Nanobody variants against 5-hydroxyisourate hydrolase

The binder, a single-domain antibody (VHH), covers a patch of strands and adjoining loops on 5-hydroxyisourate hydrolase from Mergibacter septicus. Most of this surface comes from a short stretch near the target's N terminus and a longer one at its C terminus. All structures and binding outcomes here are computed, not measured.

Target sequence: MPHLSTHILDLNLGKPAVNVKVELYQQQHDQGWLQLDQQLTNGEGRINRFNLSVPASLKSTLTHCYKLRFYSGEYYSPQFSFYPYIDILFQLDPTQSDYHIPLTLSPFGYSTYRGC

Starting binder sequence: QVQLQESGGGLVQAGGSLRLSCAASGTVLSIGDVGWYRQAPGKEREFVATILRSGIIYYADSVKGRFTISRDNAKNTVYLQMNSLKPEDTAVYYCAVAFMDGELKMYWGQGTQVTVSS

Co-folded model of the target and the binder:
């Protein structure tokens, strides 16, 4: 079971982005999405480990494609933010055990790439 | 080891101009999101301007139209051109870069003082 984490820095404040809601989804073969987890970033702007557990009966219906949905718009409210939320799609290599998906965040832009 | 050094601060009369520089060692600024922040005495640090690694630029409303952020990749340096300075711009100015080096990190310079006299 891979270890998946994220870390968010709020460039508007120059600080970690605390209490950002982040949802984890896994893609189904029919192009649908199964929600696996939902957490809030902690006081360091981190979610250290998402729950990737899936019922055995559903495993054969799923691909290795995942997405994280970052609720950046709610985080900045009532300040205007161009993105109501940010979806980042990625594939997990079953031979790798650790993944880190960081995000730098501002009301009008963001940056991400694969960490570890 | 990543280090950021601000320079170009000083005393200037209202209406004047200054150009701040942020030079980096131990990293390449073009792969990070670079920002300028300022802190006046007794106030919290506030956002001034950012240039994202993509080249997209944002300004705080209070400086828009007067300040310009730019990047010189050959010199590994980010600039803040400050025109039409006001006494309210008096603060210590800090540059910071956010980038991935194993994990997402934010690095700060030591700051440079800008004082605008009336």
């Amino acid at each position: 079971m891979p270890h998946l984490s994220t870390h968010i820095l709020d460039l508007n404040l120059g600080k970690p982005a605390v209490n950002v809601k982040v949802e984890l989804y896994q893609q189904q073969h029919d192009q649908g999405w199964l929600q696996l987890d939902q957490q809030l970033t902690n006081g360091e702007g981190r979610i250290n480990r998402f729950n990737l557990s899936v019922p055995a009966s559903l495993k054969s219906t799923l691909t290795h494609c995942y997405k994280l949905r970052f609720y950046s718009g709610e985080y900045y409210s009532p300040q205007f933010s161009f993105y109501p939320y940010i979806d980042i799609l990625f594939q997990l290599d079953p031979t790798q055990s650790d993944y880190h998906i960081p995000l730098t965040l501002s009301p009008f832009g963001y940056s991400t790439y694969r960490g570890c | 080891q990543v280090q950021l050094q601000e320079s170009g601060g000083g005393l200037v009369q209202a209406g004047g101009s200054l150009r701040l520089s942020c030079a980096a060692s131990g990293t390449v600024l073009s792969i990070g999101d670079v920002g300028w922040y300022r802190q006046a005495p007794g106030k919290e640090r506030e956002f001034v301007a950012t240039i994202l690694r993509s080249g997209i630029i944002y300004y705080a409303d209070s400086v828009k139209g007067r300040f310009t952020i730019s990047r010189d990749n050959a010199k590994n340096t980010v600039y803040l051109q400050m025109n039409s300075l006001k006494p309210e711009d008096t603060a210590v100015y800090y540059c910071a870069v956010a980038f991935m080096d194993g994990e997402l990190k934010m690095y700060w310079g030591q700051g440079t003082q800008v004082t605008v006299s009336s």

Numbering is sequential along each chain, with no antibody scheme applied. At the start, binder D33 in CDR1 hydrogen-bonds to target T104 and S111. Framework residues Y37, F47 and W108 cover target L11, N12 and G14, while CDR2 meets target F108, G109 and Y113. In CDR3, E103 pairs with target R46, and M100, L104 and M106 lie across a largely nonpolar area that includes target L9 and P102. Each variant is built on the best design so far, called the reference, and compared with it.

1. One would expect the F99->P variant, compared with the starting design, to bind the target much more tightly. Both side chains at this CDR3 position only graze target Y113. Nearby, binder G102 gains a backbone hydrogen bond to that tyrosine, while binder M100 loses its packing against target P102 and G115. Proline restricts the backbone, so the benefit may come from the shape it gives the loop. This variant becomes the reference.

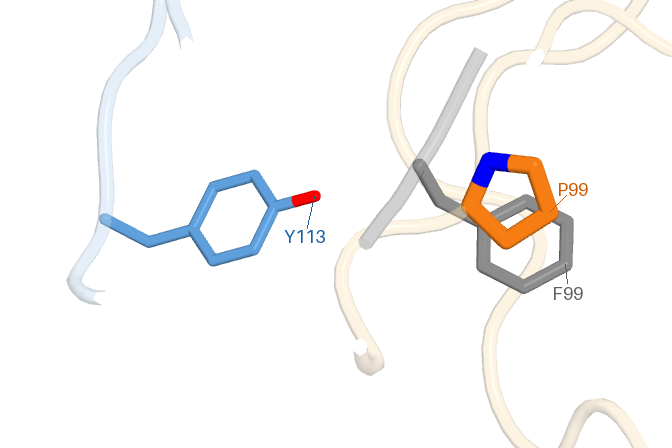
F99->P beside target Y113, with the old side chain in gray, the new one in orange and the target in blue. The close-ups each come from a single predicted structure, whose polar contacts are dashed; some don't hold up in repeat predictions, and the text doesn't count them.

2. The predicted affinity conferred by G102->L + K105->I trails that of the reference by a wide margin. In the reference, binder G102 bonds through its backbone to target Y113, and binder K105 hardly reaches target L9. The variant cannot be placed reliably on the target. The CDR3 loop may need a small, flexible residue at 102, but the two changes are not separated here. Neither is kept.

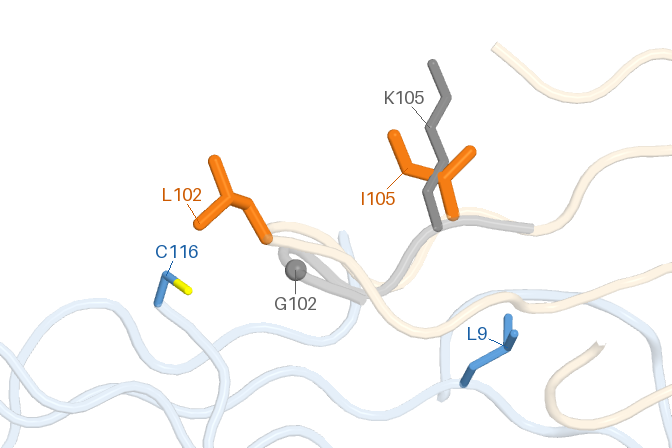
G102->L + K105->I with target L9 and C116.

3. With E103->G + K105->R, the modelled hold of the binder on the target loosens. Glycine gives up the salt bridge to target R46, and arginine loses even the faint contact that lysine has with target L9. Losing the charge pair is the likelier cause, since it is the more substantial interaction. The reference stands.

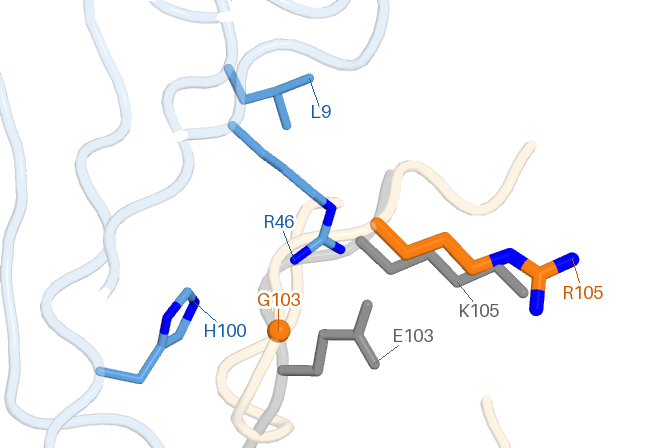
E103->G + K105->R with target L9, R46 and H100.

4. The E103->D variant is set against the reference, and its computed binding is about the same. The shorter acid keeps the salt bridge to target R46 and adds hydrogen bonds to target H7 and H100, while binder L104 picks up packing against target L103. Either acid appears to serve, and the extra contacts bring no clear advantage. The change is not adopted.

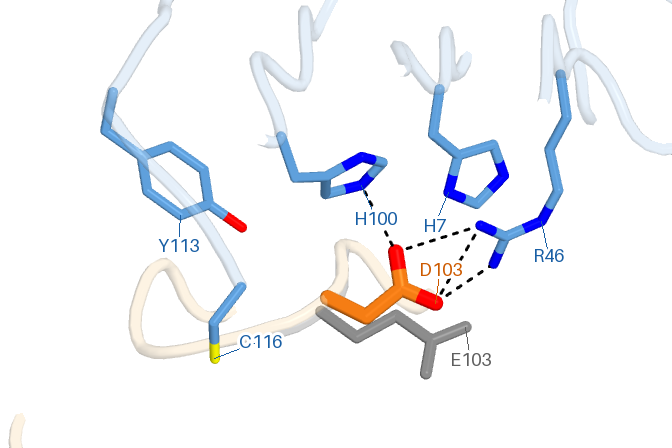
E103->D among target H7, R46, H100, Y113 and C116.

5. Relative to the reference, E103->P + L104->P is predicted to make the interaction much weaker. Binder E103 supplies the salt bridge, and binder L104 rests against target H7, L9, P102 and T104, with a backbone hydrogen bond to the histidine. No dependable bound arrangement emerges for the variant. Proline has neither a charge nor a backbone NH, and two in a row probably distort this part of CDR3. Both changes are dropped.

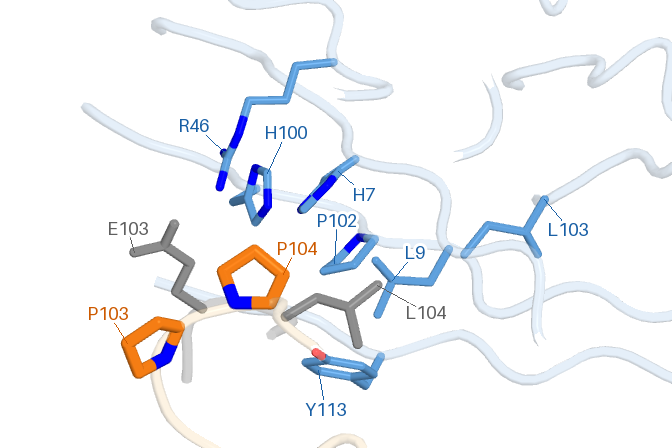
E103->P + L104->P with target residues including H7, L9, R46 and P102.

6. If we introduce D33->T + L52->V + K105->S, we can expect far looser binding. In the reference, binder D33 lies against target L11 and hydrogen-bonds to target T104 and S111. Binder L52 sits on target G109 and Y110, and binder K105 is marginal. The variant's position is uncertain. Threonine may be a poorer partner than aspartate for the two target hydroxyls, though no single change can be blamed. The reference is retained.

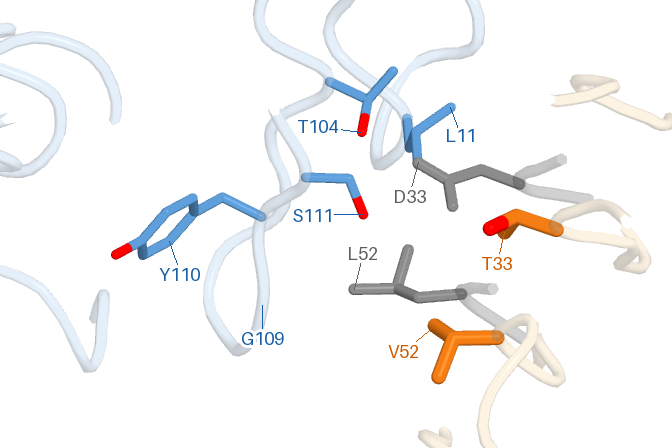
D33->T + L52->V with target L11, T104, G109, Y110 and S111.

7. One would expect the L52->I + E103->K variant to bind much more weakly than the reference. Isoleucine shifts the branch point of the side chain that covers target G109 and Y110, and lysine puts a positive charge where an acid pairs with target R46. Repulsion is a plausible explanation, but there is no trustworthy complex to confirm it, and isoleucine may contribute. The variant is set aside.

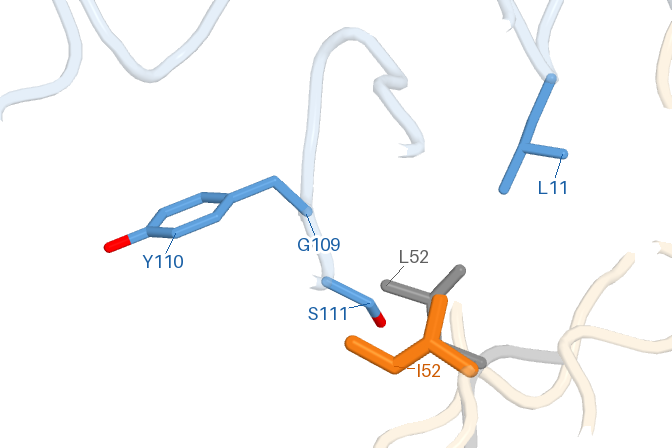
L52->I with target L11, G109, Y110 and S111.

8. The predicted affinity conferred by Y58->D roughly equals that of the reference. Tyrosine and aspartate at this CDR2 position both lie against target F108. Since a small acid does about as well as a large ring, aromatic packing seems to add little here. The reference keeps tyrosine.

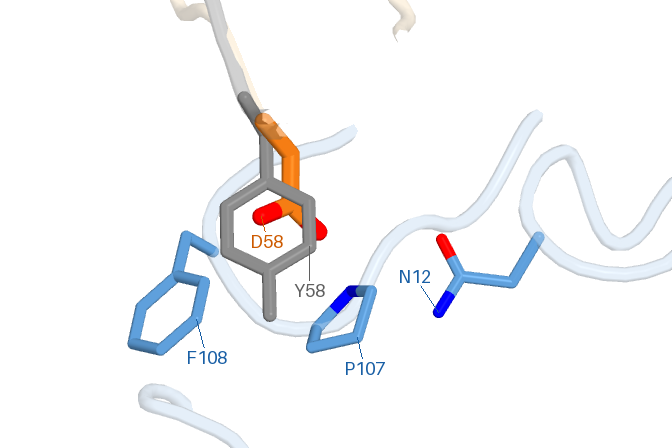
Y58->D near target N12, P107 and F108.

9. With E103->D + K105->I, the modelled hold on the target tightens. Aspartate keeps the salt bridge to target R46 and adds a hydrogen bond to target H100. Isoleucine, like lysine, only brushes target L9. Aspartate alone is neutral in variant 4, so isoleucine makes the difference, at least alongside it. Its contacts do not show why, though a β-branched residue might steady the loop. The variant becomes the reference.

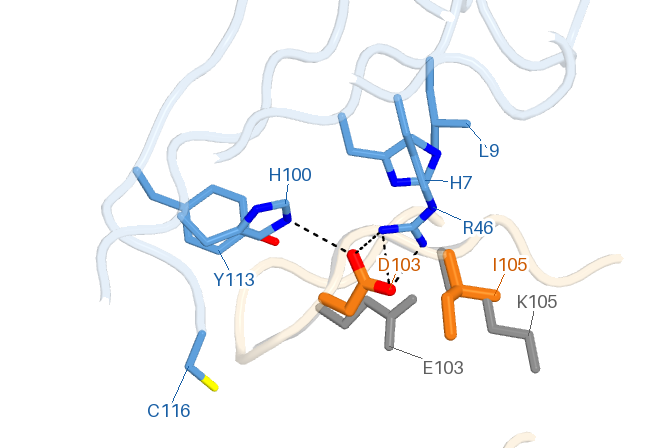
E103->D + K105->I with target residues including H7, L9, R46 and H100.

10. The D101->E variant is set against the new reference, and its computed binding is inferior. Both acids at this CDR3 position make only glancing contact with target Y113. The charge is unchanged, and the contacts do not explain the cost of one more methylene group. Aspartate stays in the reference.

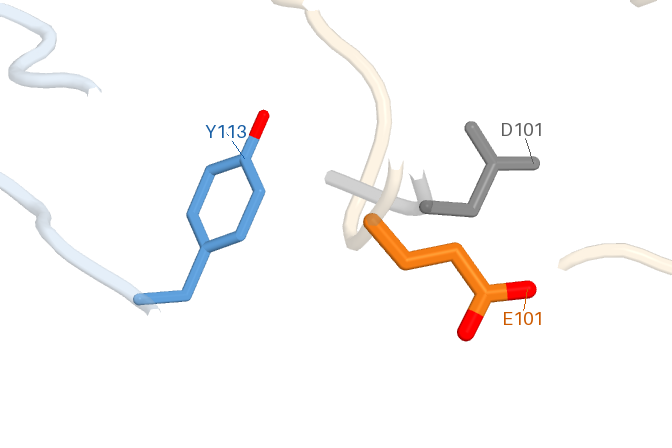
D101->E beside target Y113.

11. Relative to the reference, R53->T makes the predicted interaction neither clearly stronger nor weaker. The CDR2 arginine hydrogen-bonds to the backbone of target T112, whereas threonine has no consistent contact. That bond appears dispensable, perhaps because holding a long, flexible side chain in place costs about as much as the bond returns. The reference is unchanged.

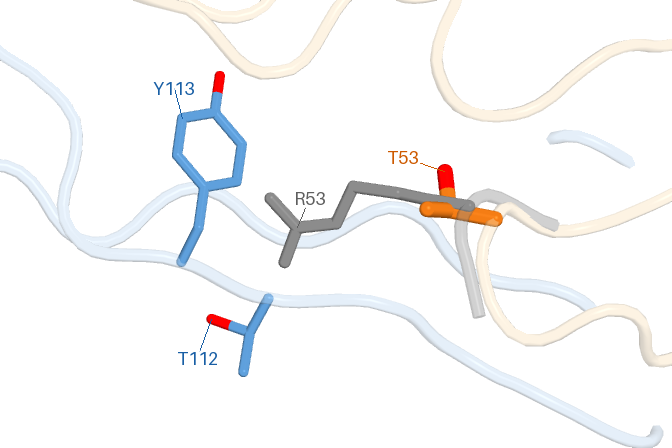
R53->T with target T112 and Y113.

12. If we introduce L52->M + I105->K, we can expect looser binding. In this reference binder L52 only skims target L11, Y110 and S111, while methionine packs against target L11, G109 and Y110. Binder position 105 stays at the fringe of target L9. The fuller packing does not yield a net gain, and variant 9 suggests that the return to lysine is responsible. Neither change is carried forward.

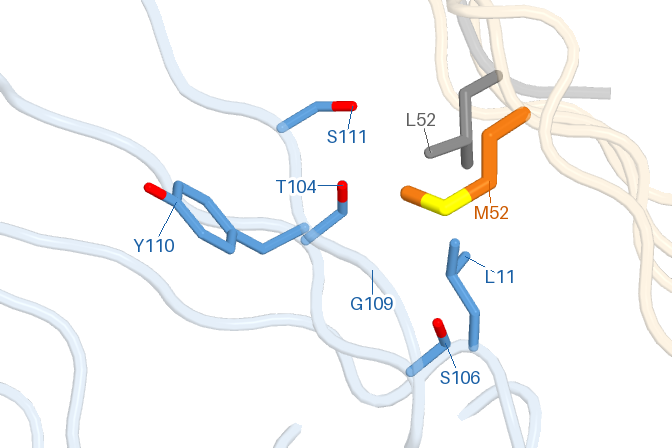
L52->M with target residues including L11, G109, Y110 and S111.

13. One would expect the R53->V + D103->G variant to bind far more weakly than the reference. Valine loses the bond to target T112 and just reaches target S111. Glycine loses both the salt bridge to target R46 and the hydrogen bond to target H100, and neighbouring binder L104 no longer bonds to target H7. Because variant 11 tolerates losing the arginine, the missing acid is the more likely cause. The reference stands.

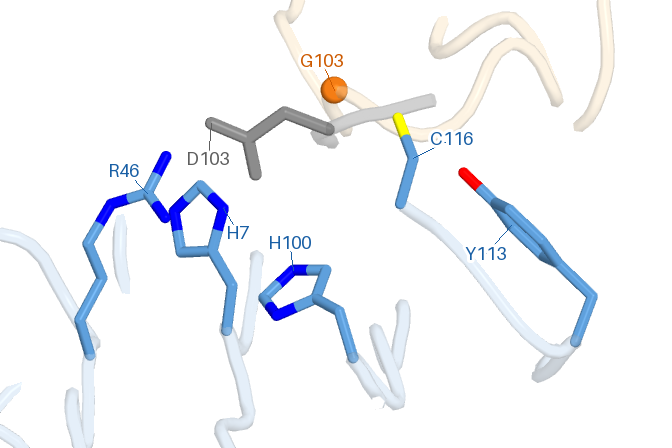
D103->G among target H7, R46, H100, Y113 and C116.

14. The predicted affinity conferred by L52->V + M106->I falls far below that of the reference. There, binder M106 lies over target G14 and binder L52 makes only light contacts. The variant has no well-defined placement. A flexible methionine may fit against the backbone exposed at a glycine better than isoleucine can. However, valine at 52 also occurs in the unfavourable variant 6, so either change could matter. Both are discarded.

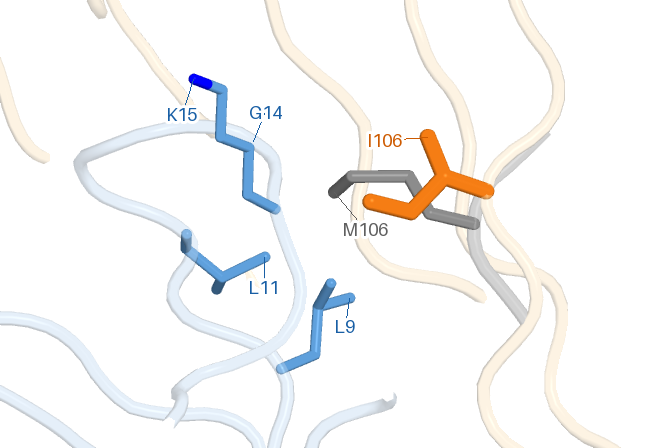
M106->I with target L9, L11, G14 and K15.

15. With R53->T + Y58->D + D101->E, the modelled hold on the target tightens. Threonine trades the bond to target T112 for a slight contact with target S111. Aspartate grazes target N12, P107 and F108, where tyrosine grazes target S106, and glutamate stays at the edge of target Y113. Tried singly, the first two changes are neutral and the third is unfavourable, although Y58->D is tested on an earlier reference. Their effects seem to depend on context, and these sparse contacts do not account for the gain. All three enter the reference.

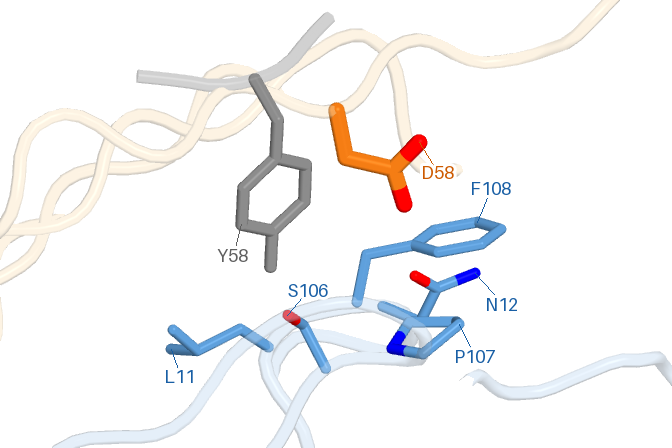
Y58->D with target L11, N12, S106, P107 and F108.

16. The T50->I + D58->S + M106->S variant is set against this reference, and its computed binding is greatly inferior. Binder T50 lightly touches target L11, binder D58 is similarly peripheral, and binder M106 covers target G14. The variant's own contacts cannot be assigned with confidence. Losing the methionine would fit with variant 14, but in both cases other changes come with it. None is kept.

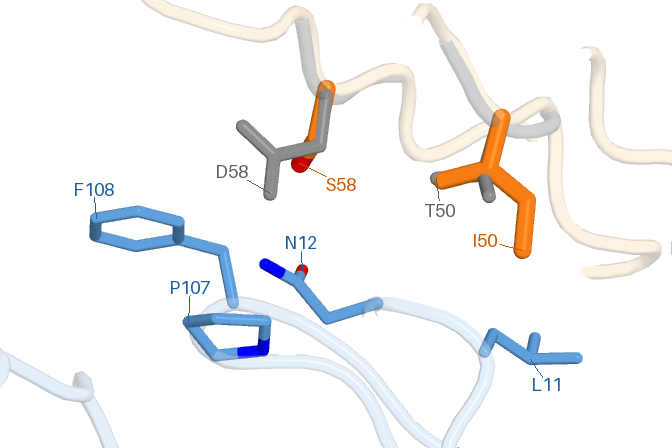
T50->I + D58->S, laid onto the earlier design's pose, with target L11, N12, P107 and F108.

17. Relative to the reference, L52->A + D103->K + L104->V makes the predicted interaction much weaker. Alanine shortens the side chain on target G109 and Y110, and valine shortens the one on target L9, P102 and T104. Lysine reverses the charge facing target R46 and H100. No reliable complex results, and lost packing and repulsion may both contribute. The reference is retained.

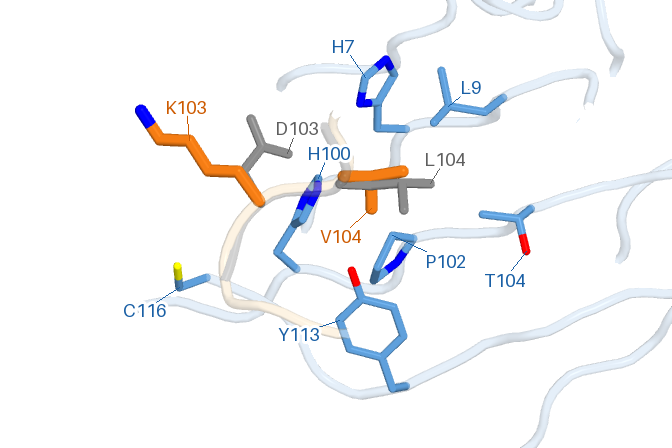
D103->K + L104->V with target residues including H7, L9, H100, P102 and T104.

18. If we introduce L52->M + I56->T, we can expect roughly steady binding. Methionine keeps leucine's contacts with target G109 and Y110 and extends to target L11 and T104. Threonine, like isoleucine, only brushes target F108. Binder D58 gains a hydrogen bond to target N12, and CDR3 gains packing on target H7 and L9, but binder L104 loses its contact with target T104 and its bond to target Y113. These shifts may offset one another. The variant is not adopted.

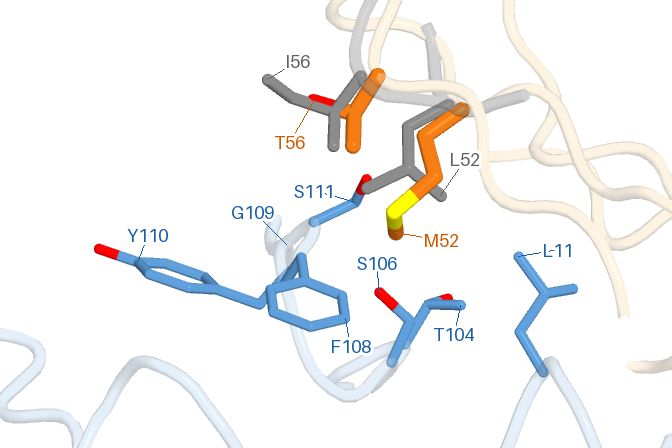
L52->M + I56->T with target residues including L11, T104, F108, G109 and Y110.

19. One would expect the G102->W variant to bind much more weakly than the reference. Glycine makes backbone hydrogen bonds to target Y113 and C116, which tryptophan replaces with packing on target G115 and C116. Binder L104 also loses its bond to target Y113. A new backbone bond from binder E101 to that tyrosine and extra packing on target H7 and F108 do not compensate. Together with variant 2, this suggests that bulk at 102 disturbs a close backbone fit. Glycine stays.

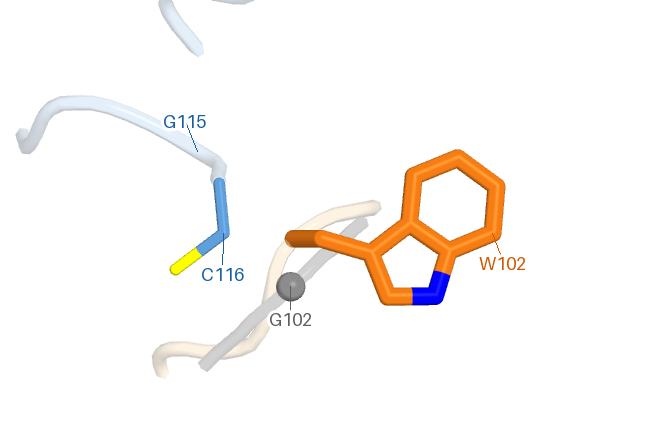
G102->W with target G115 and C116.

The best design overall is variant 15, which carries R53->T + Y58->D + F99->P + D101->E + E103->D + K105->I. It is predicted to bind far better than the starting design, with moderate confidence in its modelled interface.

Final binder sequence: QVQLQESGGGLVQAGGSLRLSCAASGTVLSIGDVGWYRQAPGKEREFVATILTSGIIDYADSVKGRFTISRDNAKNTVYLQMNSLKPEDTAVYYCAVAPMEGDLIMYWGQGTQVTVSS

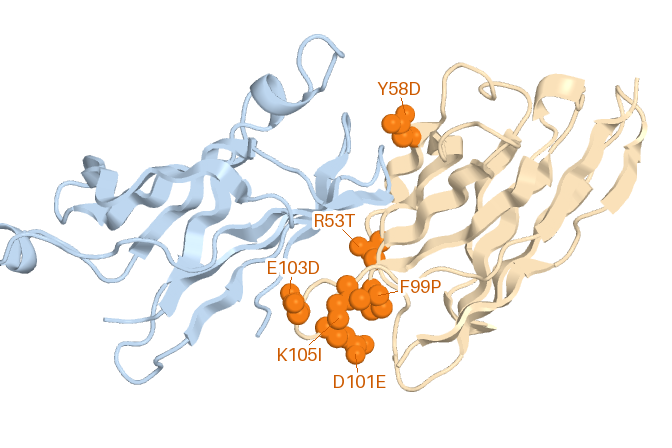
The whole final complex, with the target in pale blue, the binder in pale orange and the side chains that differ from the start as orange spheres.

Against this target, the predictions favor an interface centred on CDR3. They favor glycine at binder position 102, whose backbone bonds to target Y113 and C116, and an acid at 103 to pair with target R46. The best design also keeps leucine at 104 over target L9, P102 and T104, methionine at 106 over target G14, and aspartate at 33 facing the hydroxyls of target T104 and S111. These three are only ever changed alongside other residues, so their individual worth is less certain. Leucine, or apparently methionine, suits position 52 over target G109 and Y110. Framework Y37, F47 and W108 also contact the target but are untested.

The predictions further favor proline at binder position 99 and isoleucine at 105, the latter alongside D103, although both scarcely touch the target. Binder T53, D58 and E101 are best taken as a set. Avoid bulk at 102 and glycine or a positive charge at 103, and be wary of prolines at 103 and 104 or of shorter or β-branched replacements at 52, 104 and 106. Added contacts alone are a poor guide to predicted binding on this surface.